Antibody design against a putative heme iron utilization protein

The surface this antibody Fv covers is a mostly helical face of a putative heme iron utilization protein from Actinomycetota, possibly a single domain of it. Histidines and aspartates line one part of the face, while a neighbouring helix mixes arginines with hydrophobic side chains. All structures and outcomes here are computed rather than measured, so real binding may differ.

Target: MSNPFTADVIAAITKHMNHDHADDTLLICRGVGGRPTATAARMLTFDGDGGDYAVTVDGTEEEIRIPWERPLRERPEVRPEIVRLYRESAAALHARA

Starting design: VH: EVQLLESGGGLVQPGGSLRLSCAASGFTFSYFSMSWVRQAPGKGLEWVSAISSIGGKTYYADSVKGRFTISRDNSKNTLYLQMNSLRAEDTAVYYCAKLYFMLDYWGQGTLVTVSS VL: DIQMTQSPSSLSASVGDRVTITCRASQSIDSLLNWYQQKPGKAPKLLIYAASLLESGVPSRFSGSGSGTDFTLTISSLQPEDFATYYCQQSHKFPRLTFGQGTKVEIK

Co-folded model of the target and the binder:
């Protein structure tokens, strides 16, 4: 499947998430990403079906894929879906307490 | 059960300082970013500051930047707000809240009154 | 900063009424809008996030809609416990997460 997002859109969103929202990206990878002991994370890229992340666990970096709830086609859909993943992750990690 | 318990409010003169604390329990504190939100008597909510889960990034409203410092001690499950150079317009109830994209749990608040 | 303007500033309603509160952003915030309820002397409570997603434990009579600049919170059948002040908050323009000025819902 071709990626519905252009390279410029992907770069803008991943740069923004990594610069201003690194802690939020870490929360997503800890929760929905299933890496509760992760110490760092960054968003590498995304397409219409999900995002790819680099996650540091015990000093070792691994790449993980986190799917969107539904296929995305347009830029305005991406940030709200990231917020949905954030909320889901916060709830999952809260339940582990 | 999640609990956020603010303390350190009180009456202070303009130009003075206070340090607010927020004791957290019922969740793994180190997983979550935290925020301070304030509400002047009879007024609306104003976001004040936020801090990342491990404390590496801090964020401030323009109205408090340079005067307030947010910090956290994850070993003590405690969030702090150091308030310096206080002004009358800083008079408010200060709430500790969990997260910053949406504030899912809030403390009861602590009142800060800045008055001569 | 993004300004958030709520309408109305206050309203009076009876139990059972359908209540609609609007929130307008000074620029597009996609769907990155939260709603909070605050009762007198209490801390706010999260009701809705991402414009339309209901927080766990919030009654289904609450719903949210909108995208871009215009958003609505609806209470389908007002209950006695719903008399409160409601705030919208944008979460699009990080880090300054701006609240609306609030809408007070009072007993008629």
């Amino acid at each position: 499947m071709s990626n519905p997002f252009t390279a410029d859109v992907i770069a803008a969103i991943t740069k923004h998430m990594n610069h201003d929202h690194a802690d939020d990206t870490l929360l997503i990878c800890r929760g929905v990403g299933g890496r509760p002991t992760a110490t760092a994370a960054r968003m590498l890229t995304f397409d219409g079906d999900g995002g790819d992340y680099a996650v540091t666990v015990d000093g070792t970096e691994e790449e993980i894929r986190i799917p969107w709830e539904r296929p995305l086609r347009e830029r305005p859909e991406v940030r709200p879906e990231i917020v949905r993943l954030y909320r889901e992750s916060a709830a999952a990690l809260h339940a582990r307490a | 059960e999640v609990q956020l318990l603010e303390s350190g409010g009180g009456l202070v003169q303009p130009g003075g300082s206070l340090r607010l604390s927020c004791a957290a329990s019922g969740f793994t504190f180190s997983y979550f970013s935290m925020s301070w939100v304030r509400q002047a008597p009879g007024k609306g909510l104003e976001w004040v500051s936020a801090i990342s889960s491990i404390g590496g990034k801090t964020y401030y409203a323009d109205s408090v930047k340079g005067r307030f410092t947010i910090s956290r001690d994850n070993s003590k499950n405690t969030l702090y707000l150091q308030m310096n150079s206080l002004r009358a317009e800083d008079t408010a109830v200060y709430y500790c809240a969990k997260l910053y994209f949406m504030l899912d749990y809030w403390g009861q608040g602590t009142l800060v009154t800045v008055s001569s | 900063d993004i300004q958030m303007t709520q309408s109305p500033s206050s309203l009076s309603a009876s139990v059972g009424d359908r209540v609609t509160i609007t929130c307008r952003a000074s620029q597009s915030i996609d769907s990155l809008l939260n709603w909070y309820q605050q009762k007198p002397g209490k801390a706010p409570k999260l009701l809705i996030y991402a414009a339309s997603l209901l927080e766990s434990g919030v009654p289904s009579r609450f719903s949210g809609s909108g995208s871009g600049t215009d958003f609505t919170l609806t209470i389908s059948s007002l209950q006695p416990e719903d008399f409160a002040t409601y705030y919208c908050q944008q979460s699009h323009k990080f880090p300054r997460l701006t609240f609306g000025q609030g809408t007070k819902v009072e007993i008629k």

Heavy and light chain residues carry the prefixes H: and L:, and target residues carry none. Numbering runs sequentially along each chain rather than following an antibody scheme. The parent sequence is the best design so far, beginning with the starting design.

Predicted binding by the variant with H:F27I, H:K98E, H:F101W and L:D30E falls far behind that of the parent sequence. In the parent, H:Phe101 of CDR-H3 lies against His21, Val83 and Tyr86, H:Phe27 rests on His94, H:Lys98 hydrogen bonds to His94, and L:Asp30 grazes Arg79. The variant has no reliable pose. Tryptophan may be too large for its site, or the charge reversal may be disruptive, but the effects cannot be separated.

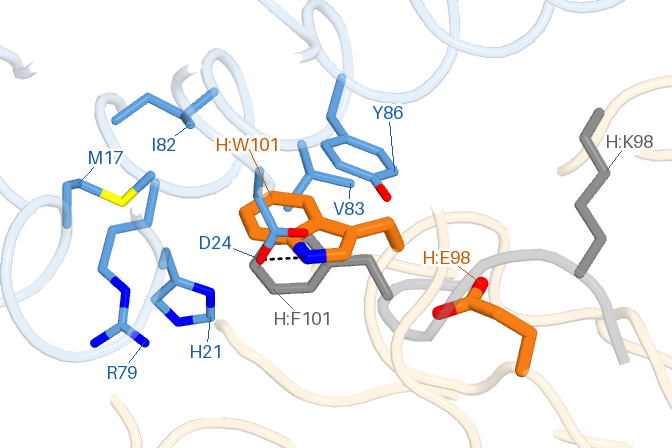
H:F101W and H:K98E with target residues including His21, Val83 and Tyr86; in the close-ups, old side chains are gray, new ones orange and target residues blue. In every panel, a dashed line is a polar contact in that particular model; the description keeps to bonds found in a majority of the models.

The next variant combines H:F27D and L:D30K, and binding is predicted to be diminished. The antibody adopts a different pose. Aspartate at H:27 loses the ring's contact with His94, while L:Lys30, no longer beside Arg79, forms a salt bridge with Glu62 close to the like-charged Arg35. The new ion pair evidently does not make up for leaving the original arrangement.

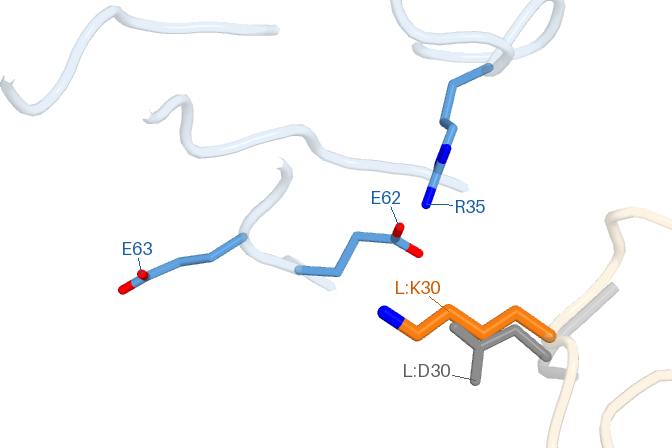
L:D30K with Arg35, Glu62 and Glu63, the old binder laid onto the new pose.

Versus the parent sequence, H:S33H with H:S52T is expected to bind far worse. H:Ser33 in CDR-H1 brushes Asp23 and Tyr86, and H:Ser52 in CDR-H2 sits against Asp23. Both replacements add bulk, which may crowd that aspartate, though no dependable pose emerges to confirm it.

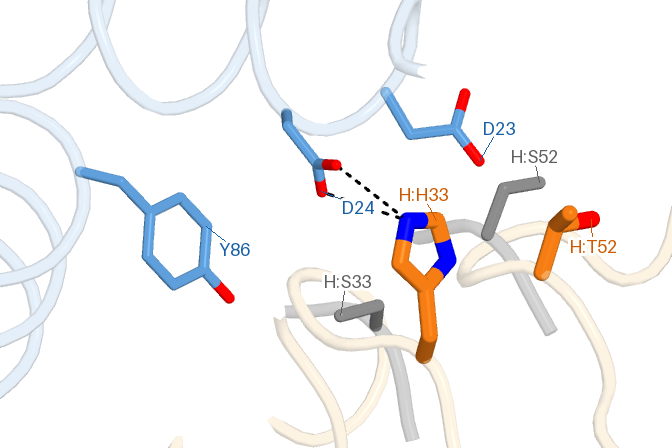
H:S33H and H:S52T with Asp23, Asp24 and Tyr86.

For H:S30R, H:Y31L, H:I54T and L:H92W together, the predicted change in binding is an increase. L:His92 in CDR-L3 makes a backbone hydrogen bond to Arg79; the tryptophan instead makes backbone hydrogen bonds to His16 and His21 and lays its larger ring against His16 and Arg79. H:Leu31 keeps the tyrosine's packing on the target's Arg30 and Leu93 and adds a backbone hydrogen bond to the former. The new H:Arg30, like the serine, hardly reaches the target, and H:Thr54 loses a faint contact with Asp23. Elsewhere, L:Asp30 gains a salt bridge with Arg79. The tryptophan is a plausible contributor, but is not tested alone. This variant becomes the parent.

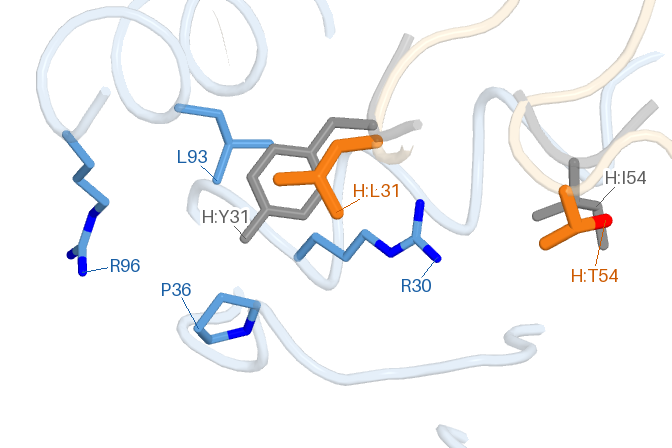
H:Y31L and H:I54T with the target's Arg30, Pro36, Leu93 and Arg96.

Modelled binding by the H:F32N, H:S33R, L:D30E and L:S31M variant trails the parent's by a wide margin. Some changes look attractive: H:Arg33 pairs with Asp24 and hydrogen bonds to Tyr86, L:Glu30 extends the salt bridging from Arg79 to Arg75, and L:Met31 packs against Pro76 and Pro80. However, H:Phe32 spans Leu27, Ala90, Leu93 and His94, whereas asparagine offers only a hydrogen bond to His94. H:Phe27 and H:Leu31 also lose contacts. The lost hydrophobic cover probably outweighs the added ion pairs.

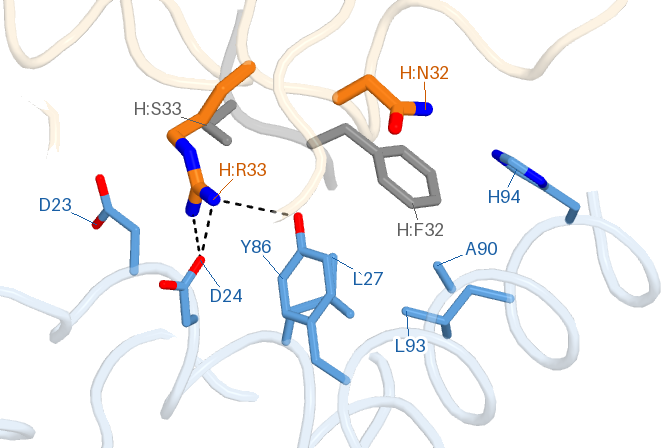
H:F32N and H:S33R with target residues including Asp24, Leu27, Tyr86, Ala90 and His94.

Next come H:S33N, H:S53A, H:Y100N and L:R96S, which together enhance predicted binding. In the current parent, H:Ser33 and H:Tyr100 only skim the target around Asp23 and Tyr86. Now H:Asn33 hydrogen bonds to Asp23, and H:Asn100 hydrogen bonds to Asp24 while touching Leu27 and Tyr86. Compact amides seem well suited to donating to these carboxylates without crowding them. H:Ala53 gives up the serine's hydrogen bonds to Asp23 and the target's Arg30, and L:96 has no lasting contact either way. H:Lys57 gains a salt bridge with Asp23, and H:Phe101 reaches Ile82. The whole set is carried forward.

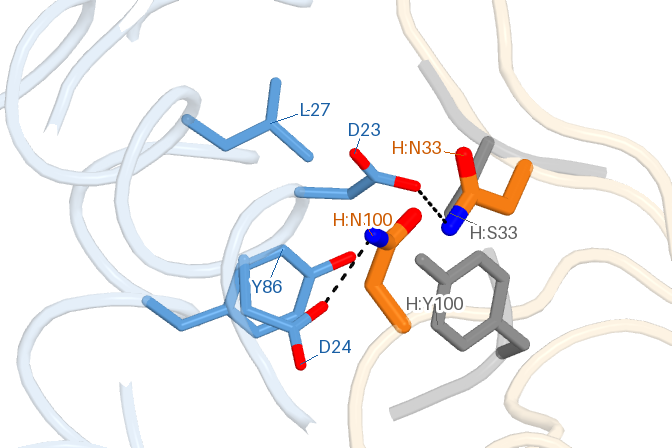
H:Y100N and H:S33N with Asp23, Asp24, Leu27 and Tyr86.

Against this parent, the variant carrying H:L31Y, H:F101L, L:Y49R and L:L53K is predicted to bind much worse. It cannot be placed on the target with confidence. The mutations shrink H:Phe101, remove the framework ring of L:Tyr49 from Val83 and Arg87, and put a lysine where L:Leu53 grazes Pro80. Lost packing and extra positive charge facing an arginine-rich helix are both possible causes. H:Tyr31, replacing a leucine on Leu93, merely restores the starting residue.

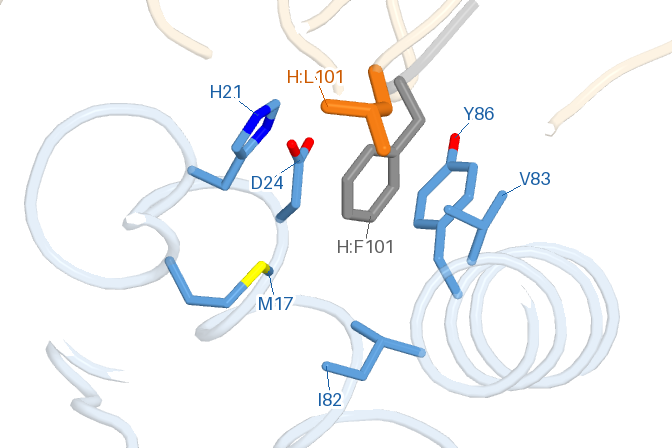
H:F101L with target residues including His21, Ile82, Val83 and Tyr86, the variant laid onto the earlier design's pose.

The computed effect of L:D30N, L:L53P, L:E55R and L:F94T is a large decrease in binding. Again the pose is uncertain. The parent has salt bridges from L:Asp30 to Arg79 and from L:Glu55 to Arg87, and this variant neutralizes one acid and reverses the other, which probably spoils the charge match. It also removes the ring of L:Phe94 from Asp20 and introduces a proline that could distort CDR-L2.

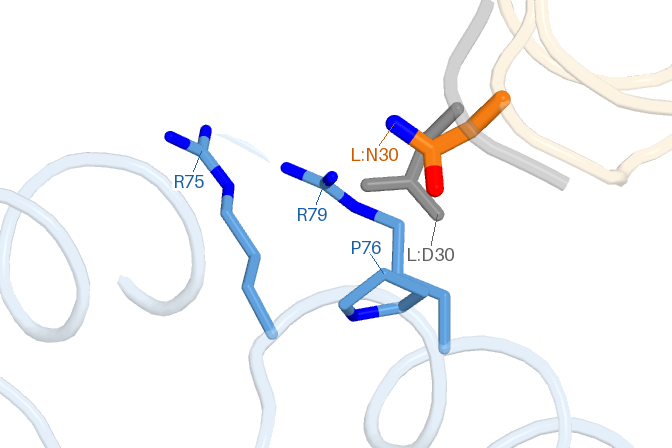
L:D30N with Arg75, Pro76 and Arg79.

Expected binding by the H:N100W and H:F101T variant lies far below that of the parent sequence. Both new residues hydrogen bond to Asp24, but tryptophan lacks the asparagine's packing on Leu27 and Tyr86. Threonine retains Tyr86 while losing the phenylalanine's reach to His21, Ile82 and Val83. The bond from H:Asn33 to Asp23 also disappears. Hydrogen bonding to Asp24 does not appear sufficient when the surrounding fit is lost.

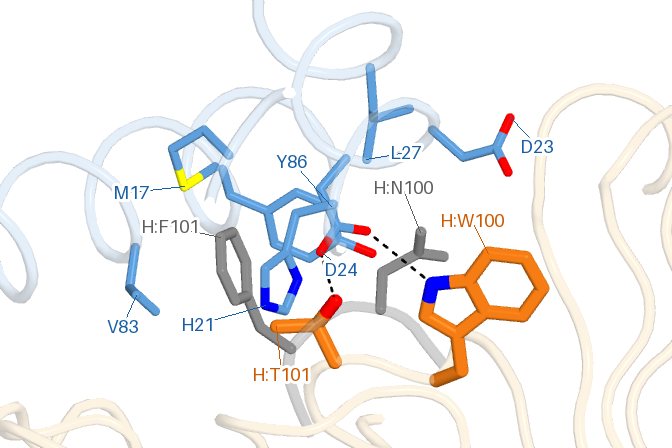
H:F101T and H:N100W with target residues including His21, Asp23, Asp24, Val83 and Tyr86.

Here H:S52Y is paired with H:F101L, and modelled binding is sharply reduced. H:Tyr52 presses on Asp23, which the serine only brushes. H:Leu101 keeps Asp24, Val83 and Tyr86 but misses His21 and Ile82. Both H:Asn33 and H:Asn100 lose their hydrogen bonds to the aspartates, despite new salt bridges at Arg75 and Arg87. Either mutation could be unsettling the centre of the interface.

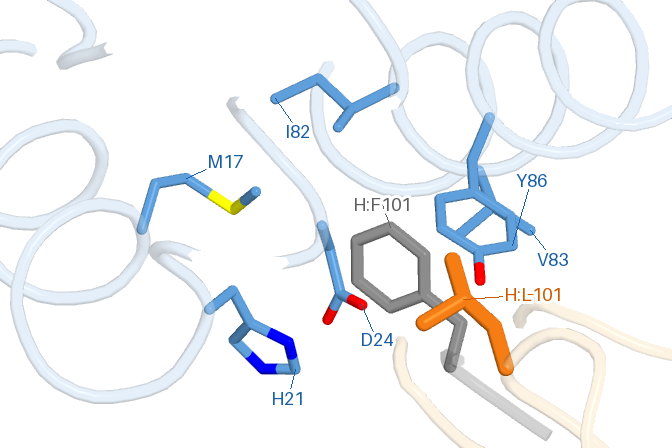
H:F101L with Met17, His21, Asp24, Ile82, Val83 and Tyr86.

Relative to the parent, H:F32K with L:F94L is predicted to bind far more weakly. H:Phe32 covers Leu27 and Ala90, whereas lysine scarcely meets Ala90, suggesting that a charged side chain suits this nonpolar patch poorly. L:Leu94 contacts His21 in place of the phenylalanine's packing and backbone hydrogen bond at Asp20. The asparagine bonds to Asp23 and Asp24 are lost here too.

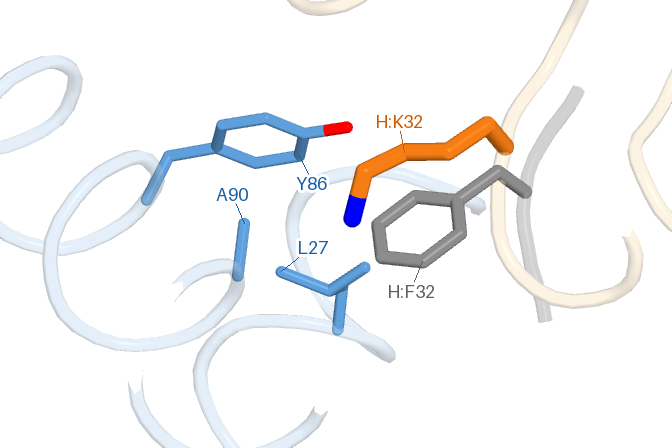
H:F32K with Leu27, Tyr86 and Ala90.

With L:S31W and L:Y49D, the predicted change is a steep drop in binding. The small L:Ser31 sits against Pro80, where tryptophan may not fit. Aspartate at L:49 might be expected to complement Arg87, but cannot reproduce the tyrosine's packing on that residue and Val83. With no trustworthy pose, both explanations remain tentative.

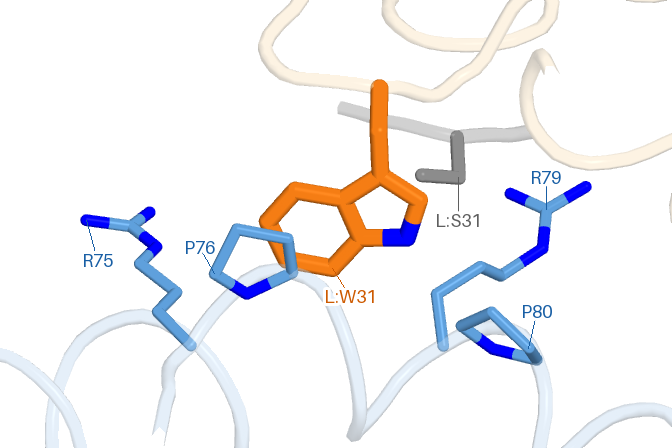
L:S31W with Arg75, Pro76, Arg79 and Pro80.

Predicted binding by the H:G55N and L:I29V variant surpasses that of the parent sequence. Neither position is in steady contact with the target, before or after, so direct contacts do not explain the result. Nearby, H:Ser52 and H:Thr54 gain hydrogen bonds to Asp23 as H:Lys57 loses its salt bridge there, and L:Leu32 comes to rest on His21. The mutations may act by adjusting loop shape. Both enter the parent sequence.

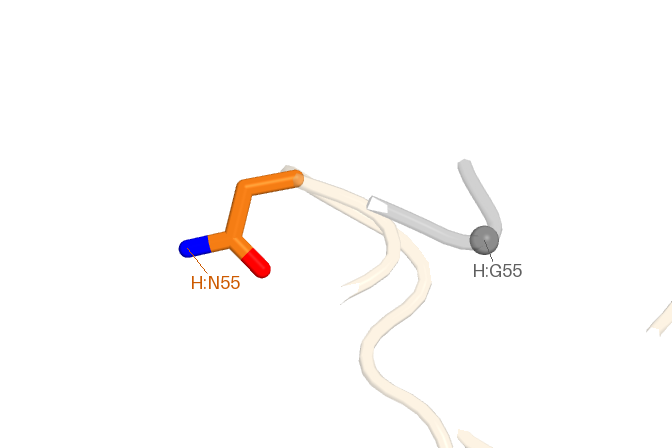
H:G55N, with the old binder laid onto the new pose and no target residue near enough to draw.

Now H:G26L, H:N33Y, H:N100L and H:F101L are examined together, and computed binding is greatly diminished. H:Tyr33 preserves the hydrogen bond to Asp23, but H:Ser52 loses its own. H:Leu100 has no side-chain donor for Asp24 and instead lies against Arg87 and Ala90. H:Leu101 retains only Val83 and Tyr86, and H:26 loses its slight touch on His94. The altered CDR-H3 leaves Asp24 without these partners, a likely cost.

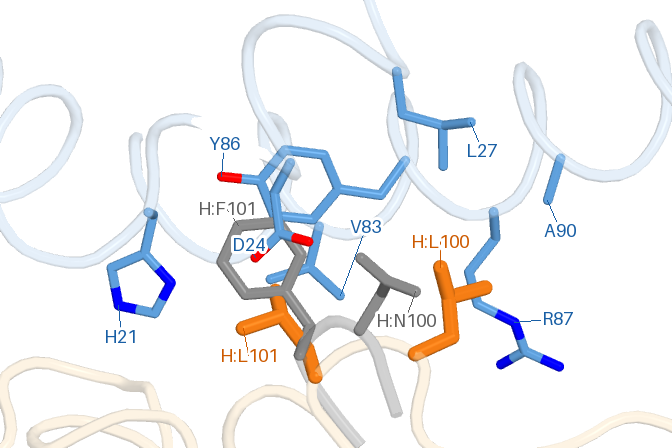
H:F101L and H:N100L with target residues including Asp24, Val83, Tyr86, Arg87 and Ala90.

Versus the parent, the combination of H:F27L, H:S52L, L:S31A and L:Y49H is expected to bind much less well. H:Leu27 barely reaches His94, on which the phenylalanine rests. H:Leu52 replaces a hydrogen bond to Asp23 with plain packing, and H:Asn33 loses its bond too, although the H:Ala53 backbone gains one. L:Ala31 still meets Pro80, and L:His49 keeps Val83 while hydrogen bonding to Arg87. The contacts point more toward the heavy chain mutations, without proving it.

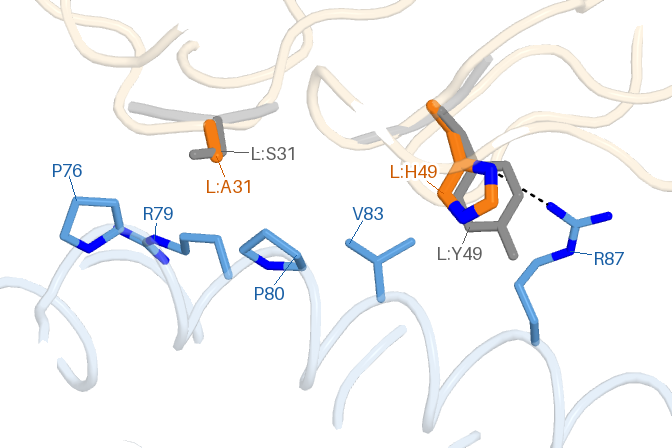
L:Y49H and L:S31A with Pro76, Arg79, Pro80, Val83 and Arg87.

The best design overall carries H:S30R, H:Y31L, H:S33N, H:S53A, H:I54T, H:G55N, H:Y100N, L:I29V, L:H92W and L:R96S. It is predicted to bind far better than the starting design, with a confidently modelled interface.

Final design: VH: EVQLLESGGGLVQPGGSLRLSCAASGFTFRLFNMSWVRQAPGKGLEWVSAISATNGKTYYADSVKGRFTISRDNSKNTLYLQMNSLRAEDTAVYYCAKLNFMLDYWGQGTLVTVSS VL: DIQMTQSPSSLSASVGDRVTITCRASQSVDSLLNWYQQKPGKAPKLLIYAASLLESGVPSRFSGSGSGTDFTLTISSLQPEDFATYYCQQSWKFPSLTFGQGTKVEIK

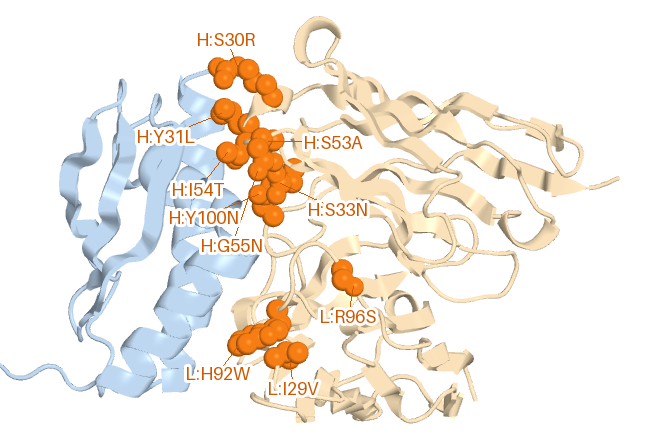
The final complex, with the target pale blue, the binder pale orange and side chains that differ from the start as orange spheres.

The predictions favor aromatic cover over the target's nonpolar patches: H:Phe101 among His21, Ile82, Val83 and Tyr86, H:Phe32 across Leu27 and Ala90, H:Phe27 on His94, L:Tyr49 on Val83 and Arg87, and L:Trp92 against His16 and Arg79. They favor small neutral hydrogen bond donors at the aspartates, with H:Asn33, H:Ser52 and H:Thr54 around Asp23 and H:Asn100 at Asp24. Acids at L:30 and L:55 complement Arg75, Arg79 and Arg87, and a small residue at L:31 suits Pro80. They disfavor replacing these rings, adding bulk beside the aspartates, placing positive charge opposite the arginines, and trading packing for extra salt bridges. Because every variant changes more than one residue, these preferences are inferred from recurring patterns rather than isolated effects.